# Substitutions in a minibinder against an Enterococcus AraC effector-binding domain

An isoleucine stands out at this site, a hydrophobic side chain flanked by lysine and glutamate near the end of a helix. It belongs to the target, an AraC effector-binding domain-containing protein from Enterococcus. All structures and binding effects here are computed predictions, not experimental measurements.

Target sequence: MKTEVIPRQRIFYLRRIGSYGQANQELMMTFKERLKIENLFDKETVIYGIAWSEPNTPKENCIYDVCVTVSAEQKNLKGVKEGEIENGKYANFKVEHTSEAVQEFWTAFMQPDFQKQHSMIIDFKRPILERYAVKHIEAGYCEFCVPIK

Starting 92-residue minibinder: MKKKFETIDEVIDELIKLLKEEGYSSDDALVIIYVLRRAMREAKGKKATKEFYQEFKKGFLKAFSKKSKEEREEWFDAFMEELEAEDEDFYQ

At the start, Ile16 and Lys20 of binder helix 1 and Leu30 and Ile33 of helix 2 surround that isoleucine, target Ile37, while binder helix 4 rests against target Lys78. Each mutant is made from and compared with the best design so far, called the reference.

## L30Y + F76D + Q92I

Predicted affinity is much lower with L30Y + F76D + Q92I. In the reference, binder Leu30 lies against target Arg34 and Ile37, binder Phe76 meets target Lys78, and the binder's terminal Gln92 has no lasting partner. The mutant cannot be placed reliably on the target. Trading a packing ring for aspartate is a plausible cost, but the substitutions cannot be separated.

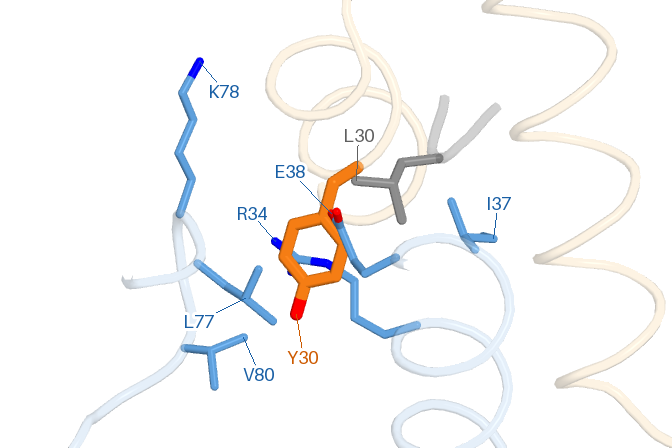
L30Y laid onto the reference pose, with the old side chain gray, the new one orange, and target Arg34, Ile37, Glu38 and Lys78 blue. The close-ups each come from a single predicted structure, whose polar contacts are dashed; the text goes by what most predictions agree on, which may be fewer bonds.

## L30F

L30F is predicted to improve binding greatly. Binder Phe30 keeps the leucine's contacts with target Arg34 and Ile37 and also reaches target Thr30. The pose shifts, bringing binder Tyr34 onto target Thr30 and binder Phe76 onto target Arg34. The larger ring probably covers this helix face better, enough to outweigh a new approach between the like charges of binder Asp27 and target Glu38. This mutant becomes the reference.

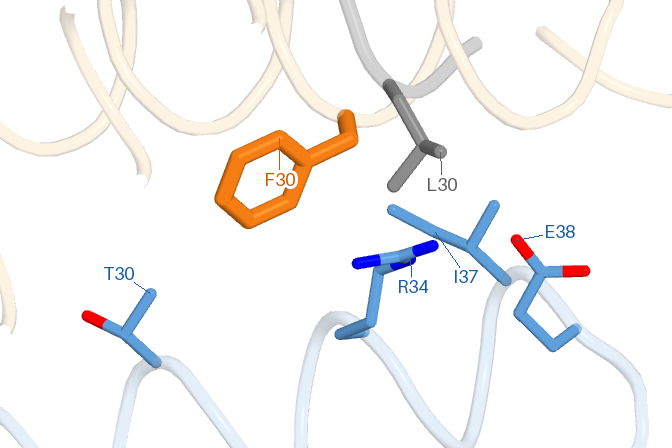
L30F beside target Thr30, Arg34, Ile37 and Glu38.

## K2T + F5Y + F76Q

K2T + F5Y + F76Q is expected to hurt badly. No dependable binding pose emerges. Binder loop residues Lys2 and Phe5 have no steady contacts to lose, whereas binder Phe76 lies against target Arg34 and Lys78. Their long aliphatic stems may suit a ring better than a polar amide, which would also fit the earlier aspartate, although position 76 is not isolated in either mutant.

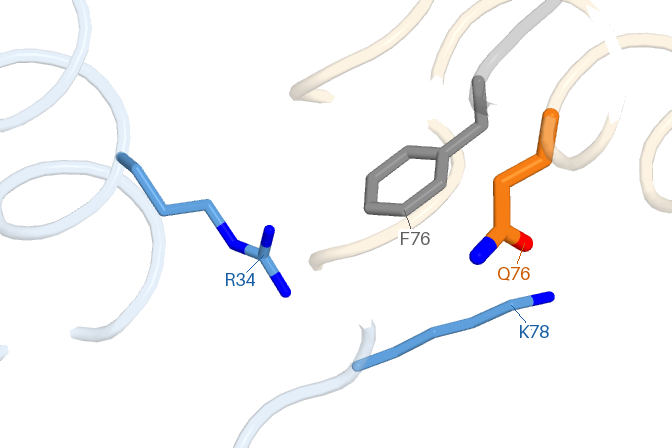
F76Q with target Arg34 and Lys78.

## K20Y + A29S + A85S

The predicted effect of K20Y + A29S + A85S is strongly negative. Binder Lys20 normally leans on target Ile37 and hydrogen-bonds to target Asn39 and the backbone of target Lys36. Binder Ala29 also touches that isoleucine, and the backbone of binder Ala85 bonds to target Arg16. Tyrosine may be too rigid to replace the lysine, and serine adds polarity beside a hydrophobic residue, but the mutant's pose is too uncertain to confirm either idea.

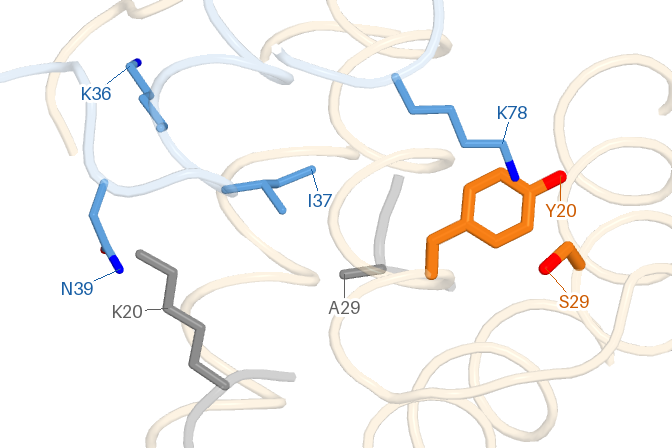
K20Y + A29S laid onto the reference pose near target Lys36, Ile37, Asn39 and Lys78.

## D13G + S26R

With D13G + S26R, predicted affinity is far lower. In binder helix 2, Arg26 replaces the serine's hydrogen bond to target Glu38 with a salt bridge and packs against target Ile37 and Glu38. Binder helix 1, however, loosens: Gly13 gives up the salt bridge to target Lys36, binder Ile16 leaves that lysine, and binder Lys20 stops packing against target Ile37. These losses, perhaps compounded by glycine's poor helix propensity, appear to outweigh the new ion pair.

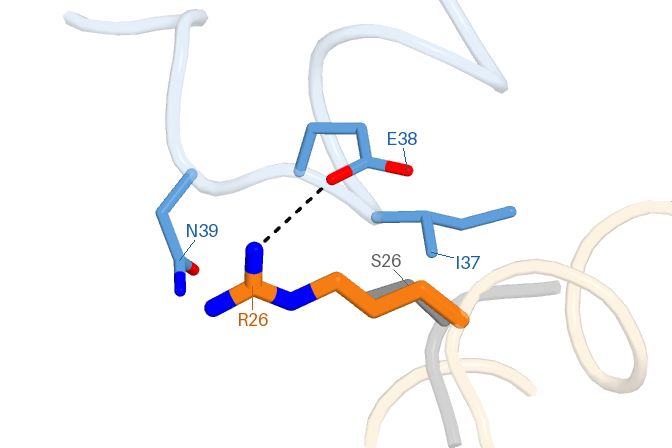
S26R next to target Ile37, Glu38 and Asn39.

## F30L + I33T

F30L + I33T is predicted to impair binding. Binder Thr33 still touches target Ile37, but binder Leu30 falls short of target Thr30. As the pose shifts, binder Tyr34 and Phe76 lose the contacts they gained with L30F. Binder Phe90 finds target Arg16 and Ala23, which apparently does not make up the difference.

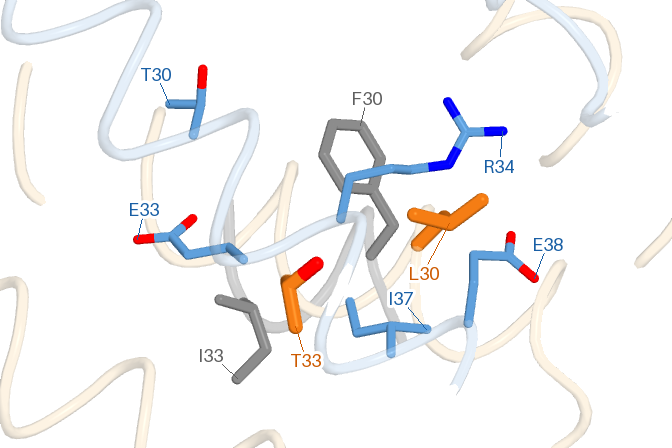
F30L + I33T facing target Thr30, Glu33, Arg34, Ile37 and Glu38.

## F5M + F30L

A large negative effect is predicted for F5M + F30L. Binder position 5 has no steady contact before or after. Binder Leu30 again misses target Thr30, the pose moves, and binder Tyr34 leaves that threonine too. Since F30L alone restores the starting design, the missing ring is probably enough to explain the result.

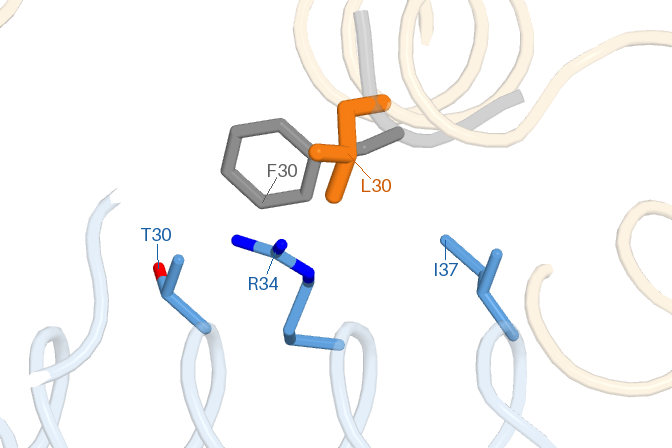
F30L with target Thr30, Arg34 and Ile37.

## E84Y + A85M

E84Y + A85M is expected to hurt binding severely. At the end of binder helix 4, Glu84 pairs with target Lys81 in the reference, and the binder Ala85 backbone bonds to target Arg16. The mutant has no trustworthy pose. Tyrosine removes the charge and both substitutions add bulk, and either change could be responsible.

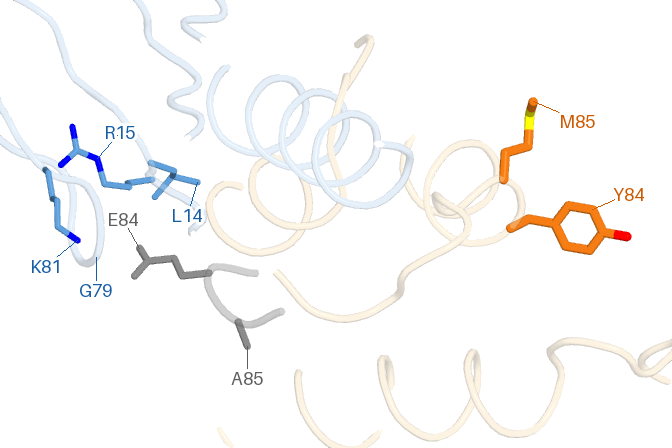
E84Y + A85M laid onto the reference pose by target Leu14, Arg15, Gly79 and Lys81.

## I16A

I16A alone makes predicted affinity much lower. Binder Ile16 sits against target Lys36 and Ile37, and with alanine there the complex has no well-defined arrangement. A methyl group is probably too short to fill the space between binder helix 1 and the target. Alanine favors helices, so lost packing is a likelier cause than lost helicity.

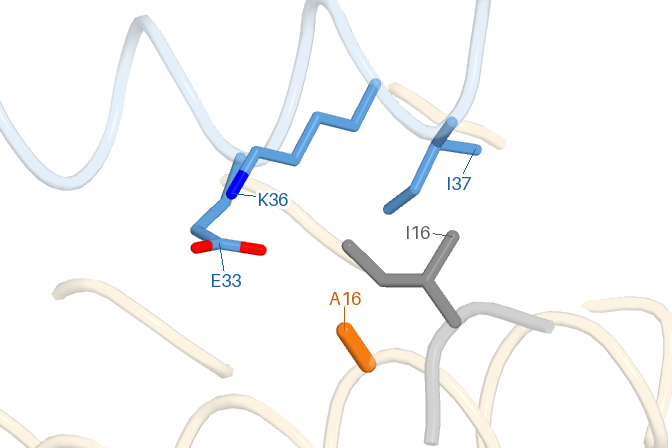
I16A opposite target Glu33, Lys36 and Ile37.

## K2N + I33L

The predicted effect of K2N + I33L is negative. Binder position 2 remains without a steady partner, and binder Leu33 meets target Ile37 just as isoleucine does. Elsewhere, binder Arg37 gains target Met29 and binder Asp9 moves away from the like-charged target Glu33. Side-chain shape may matter, but the contacts do not explain the decline.

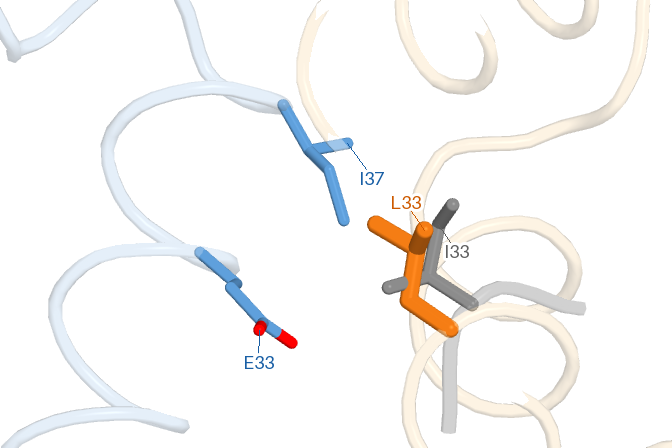
I33L beside target Glu33 and Ile37.

## L83W

L83W leaves predicted affinity about the same. In binder helix 4, Leu83 contacts target Leu27 and Thr30. Tryptophan keeps the first, drops the second, spreads onto target Leu14 and Arg16, and forms a main-chain hydrogen bond with target Arg15. The shifted pose adds contacts for binder Ala85 and Phe90 but breaks the salt bridge from binder Glu84 to target Lys81. Gains and losses seem to cancel, and the reference keeps leucine.

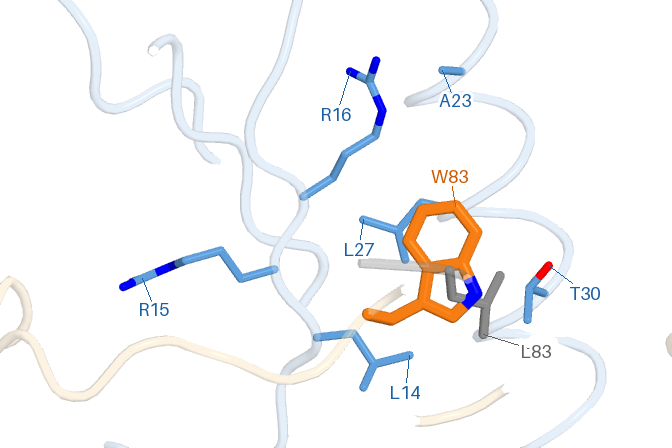
L83W among target Leu14, Arg15, Arg16, Leu27 and Thr30.

## E14D + E86G

Predicted affinity is higher with E14D + E86G. Binder position 14, in helix 1, has no steady contact in either form, and binder loop position 86 only grazes target Arg16, Ile17 and Gly18. Binder Arg37 gains target Met29, binder Asp9 draws away from target Glu33, and binder Met80 loses target Leu14. Glycine might relax the loop, but the contacts offer no clear explanation. Both substitutions enter the reference.

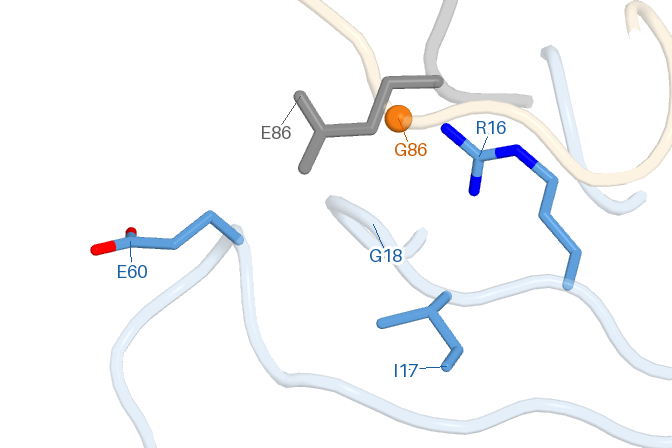
E86G near target Arg16, Ile17, Gly18 and Glu60.

## T7N + R37M

T7N + R37M is predicted to impair binding sharply. Binder loop position 7 makes no lasting contact either way. In binder helix 2, Met37 lies along target Met29, Thr30 and Glu33 but cannot keep the arginine's salt bridge to that glutamate. Losing the positive charge is the likeliest cause, even though binder Asp27 gains an ion pair with target Arg34. A contribution from T7N cannot be excluded.

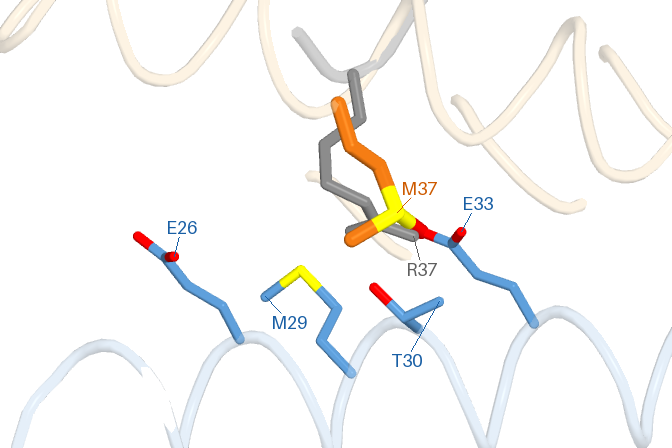
R37M with target Glu26, Met29, Thr30 and Glu33.

## D9E + S26N + A85T

D9E + S26N + A85T is expected to help. Binder Asn26 preserves the hydrogen bond to target Glu38 and adds packing against target Ile37 and Glu38. Binder Glu9 has no steady partner, and binder Thr85 merely brushes target Arg16 and Ile17, without the alanine's backbone bond. Binder Arg37 also gains a salt bridge to target Glu26. This ion pair and the longer neutral amide are plausible contributors, though no substitution is isolated. All three are carried forward.

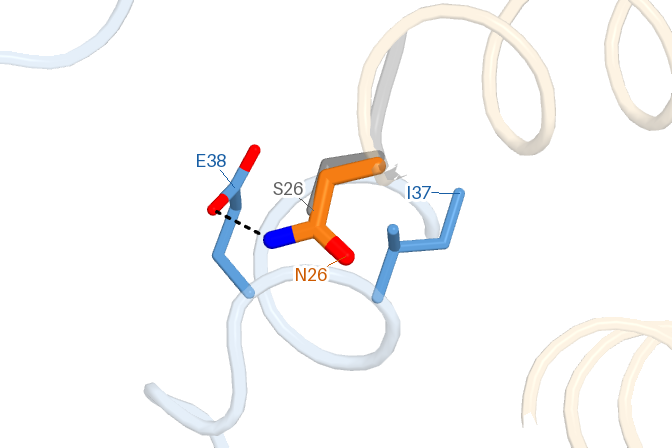
S26N beside target Ile37 and Glu38.

## I16W + K20Y

For I16W + K20Y, predicted affinity is far lower. Binder Trp16 touches target Ile37 but not Lys36, and binder Tyr20 keeps none of the lysine's hydrogen bonds or packing. Binder Ile12 leaves target Glu33, and binder Asp13 and Arg37 lose their salt bridges to target Lys36 and Glu26, respectively. Together, the rings may be too bulky for helix 1 to seat closely.

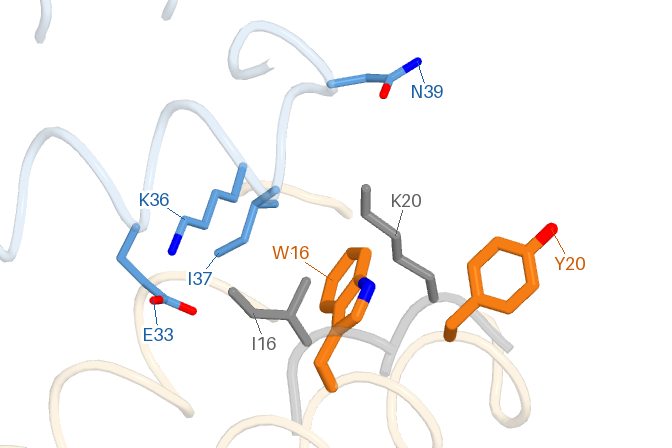
I16W + K20Y facing target Glu33, Lys36, Ile37 and Asn39.

## D27W + D77L + E84Q

The predicted effect of D27W + D77L + E84Q is large and negative. Binder Trp27 and Leu77 both rest on target Lys78, which loses its salt bridge to binder Asp27. Binder Gln84 meets target Leu14 and Arg15, but gives up a main-chain bond to target Ile17 and offers target Lys81 a hydrogen bond in place of an ion pair. These target lysines seem to prefer acidic partners to extra packing.

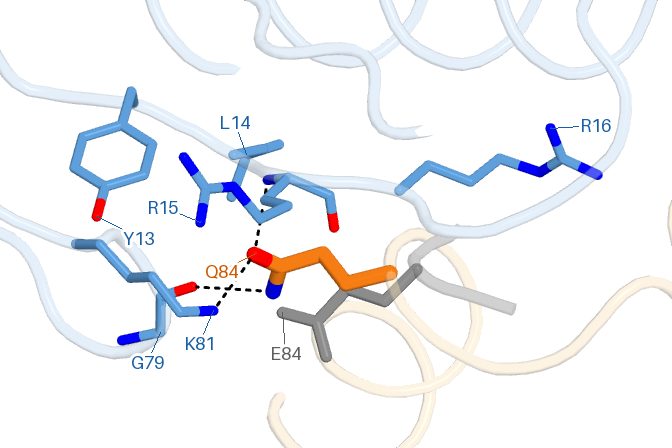
E84Q among target Leu14, Arg15, Arg16, Gly79 and Lys81.

## N26D + L83I + Y91S

N26D + L83I + Y91S is predicted to impair binding. Binder Asp26 retains its packing but trades the hydrogen bond to target Glu38 for a like-charge approach. Binder Ile83 still meets target Leu27 and Thr30. In the binder's tail, Tyr91 covers target Gln22, Ala23 and Glu26, whereas serine scarcely reaches the glutamine. Repulsion and lost aromatic surface may both contribute, despite new contact between binder Phe90 and target Glu26.

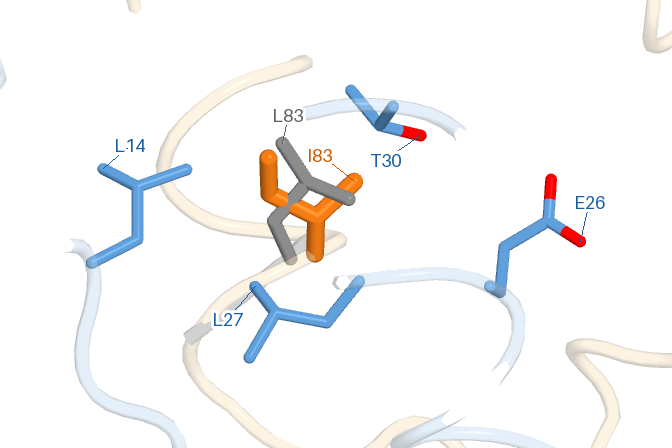
L83I with target Leu14, Glu26, Leu27 and Thr30.

## The final design and what the predictions favor

The best design is the starting sequence with D9E + E14D + S26N + L30F + A85T + E86G, and its predicted affinity is much higher than at the start.

Final sequence: MKKKFETIEEVIDDLIKLLKEEGYSNDDAFVIIYVLRRAMREAKGKKATKEFYQEFKKGFLKAFSKKSKEEREEWFDAFMEELETGDEDFYQ

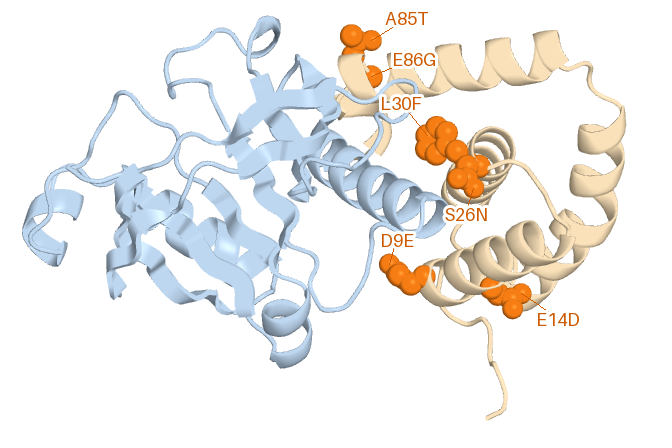
The final complex, with the target pale blue, the binder pale orange and side chains that differ from the start as orange spheres.

The predictions favor close hydrophobic packing along the target helix from Thr30 to Ile37. Single substitutions give the firmest evidence: phenylalanine over leucine at binder position 30, and isoleucine over alanine at 16. Combined mutants suggest keeping binder Ile33, Phe76 and Tyr91, while position 83 accepts leucine or tryptophan.

Around this core, the predictions favor complementary polar groups, on less direct evidence. Binder Asp13, Asp27 and Glu84 pair with target Lys36, Lys78 and Lys81, respectively. Binder Arg37 bridges target Glu26 and Glu33, joined by binder Arg41 at the former. Binder Lys20 hydrogen-bonds to the end of the target helix, and a neutral donor at binder position 26 suits target Glu38. The changes to avoid are small polar residues in place of the packing aromatics, bulky rings at binder positions 16 and 20, an acid at 26, and hydrophobic contact gained at the cost of these salt bridges.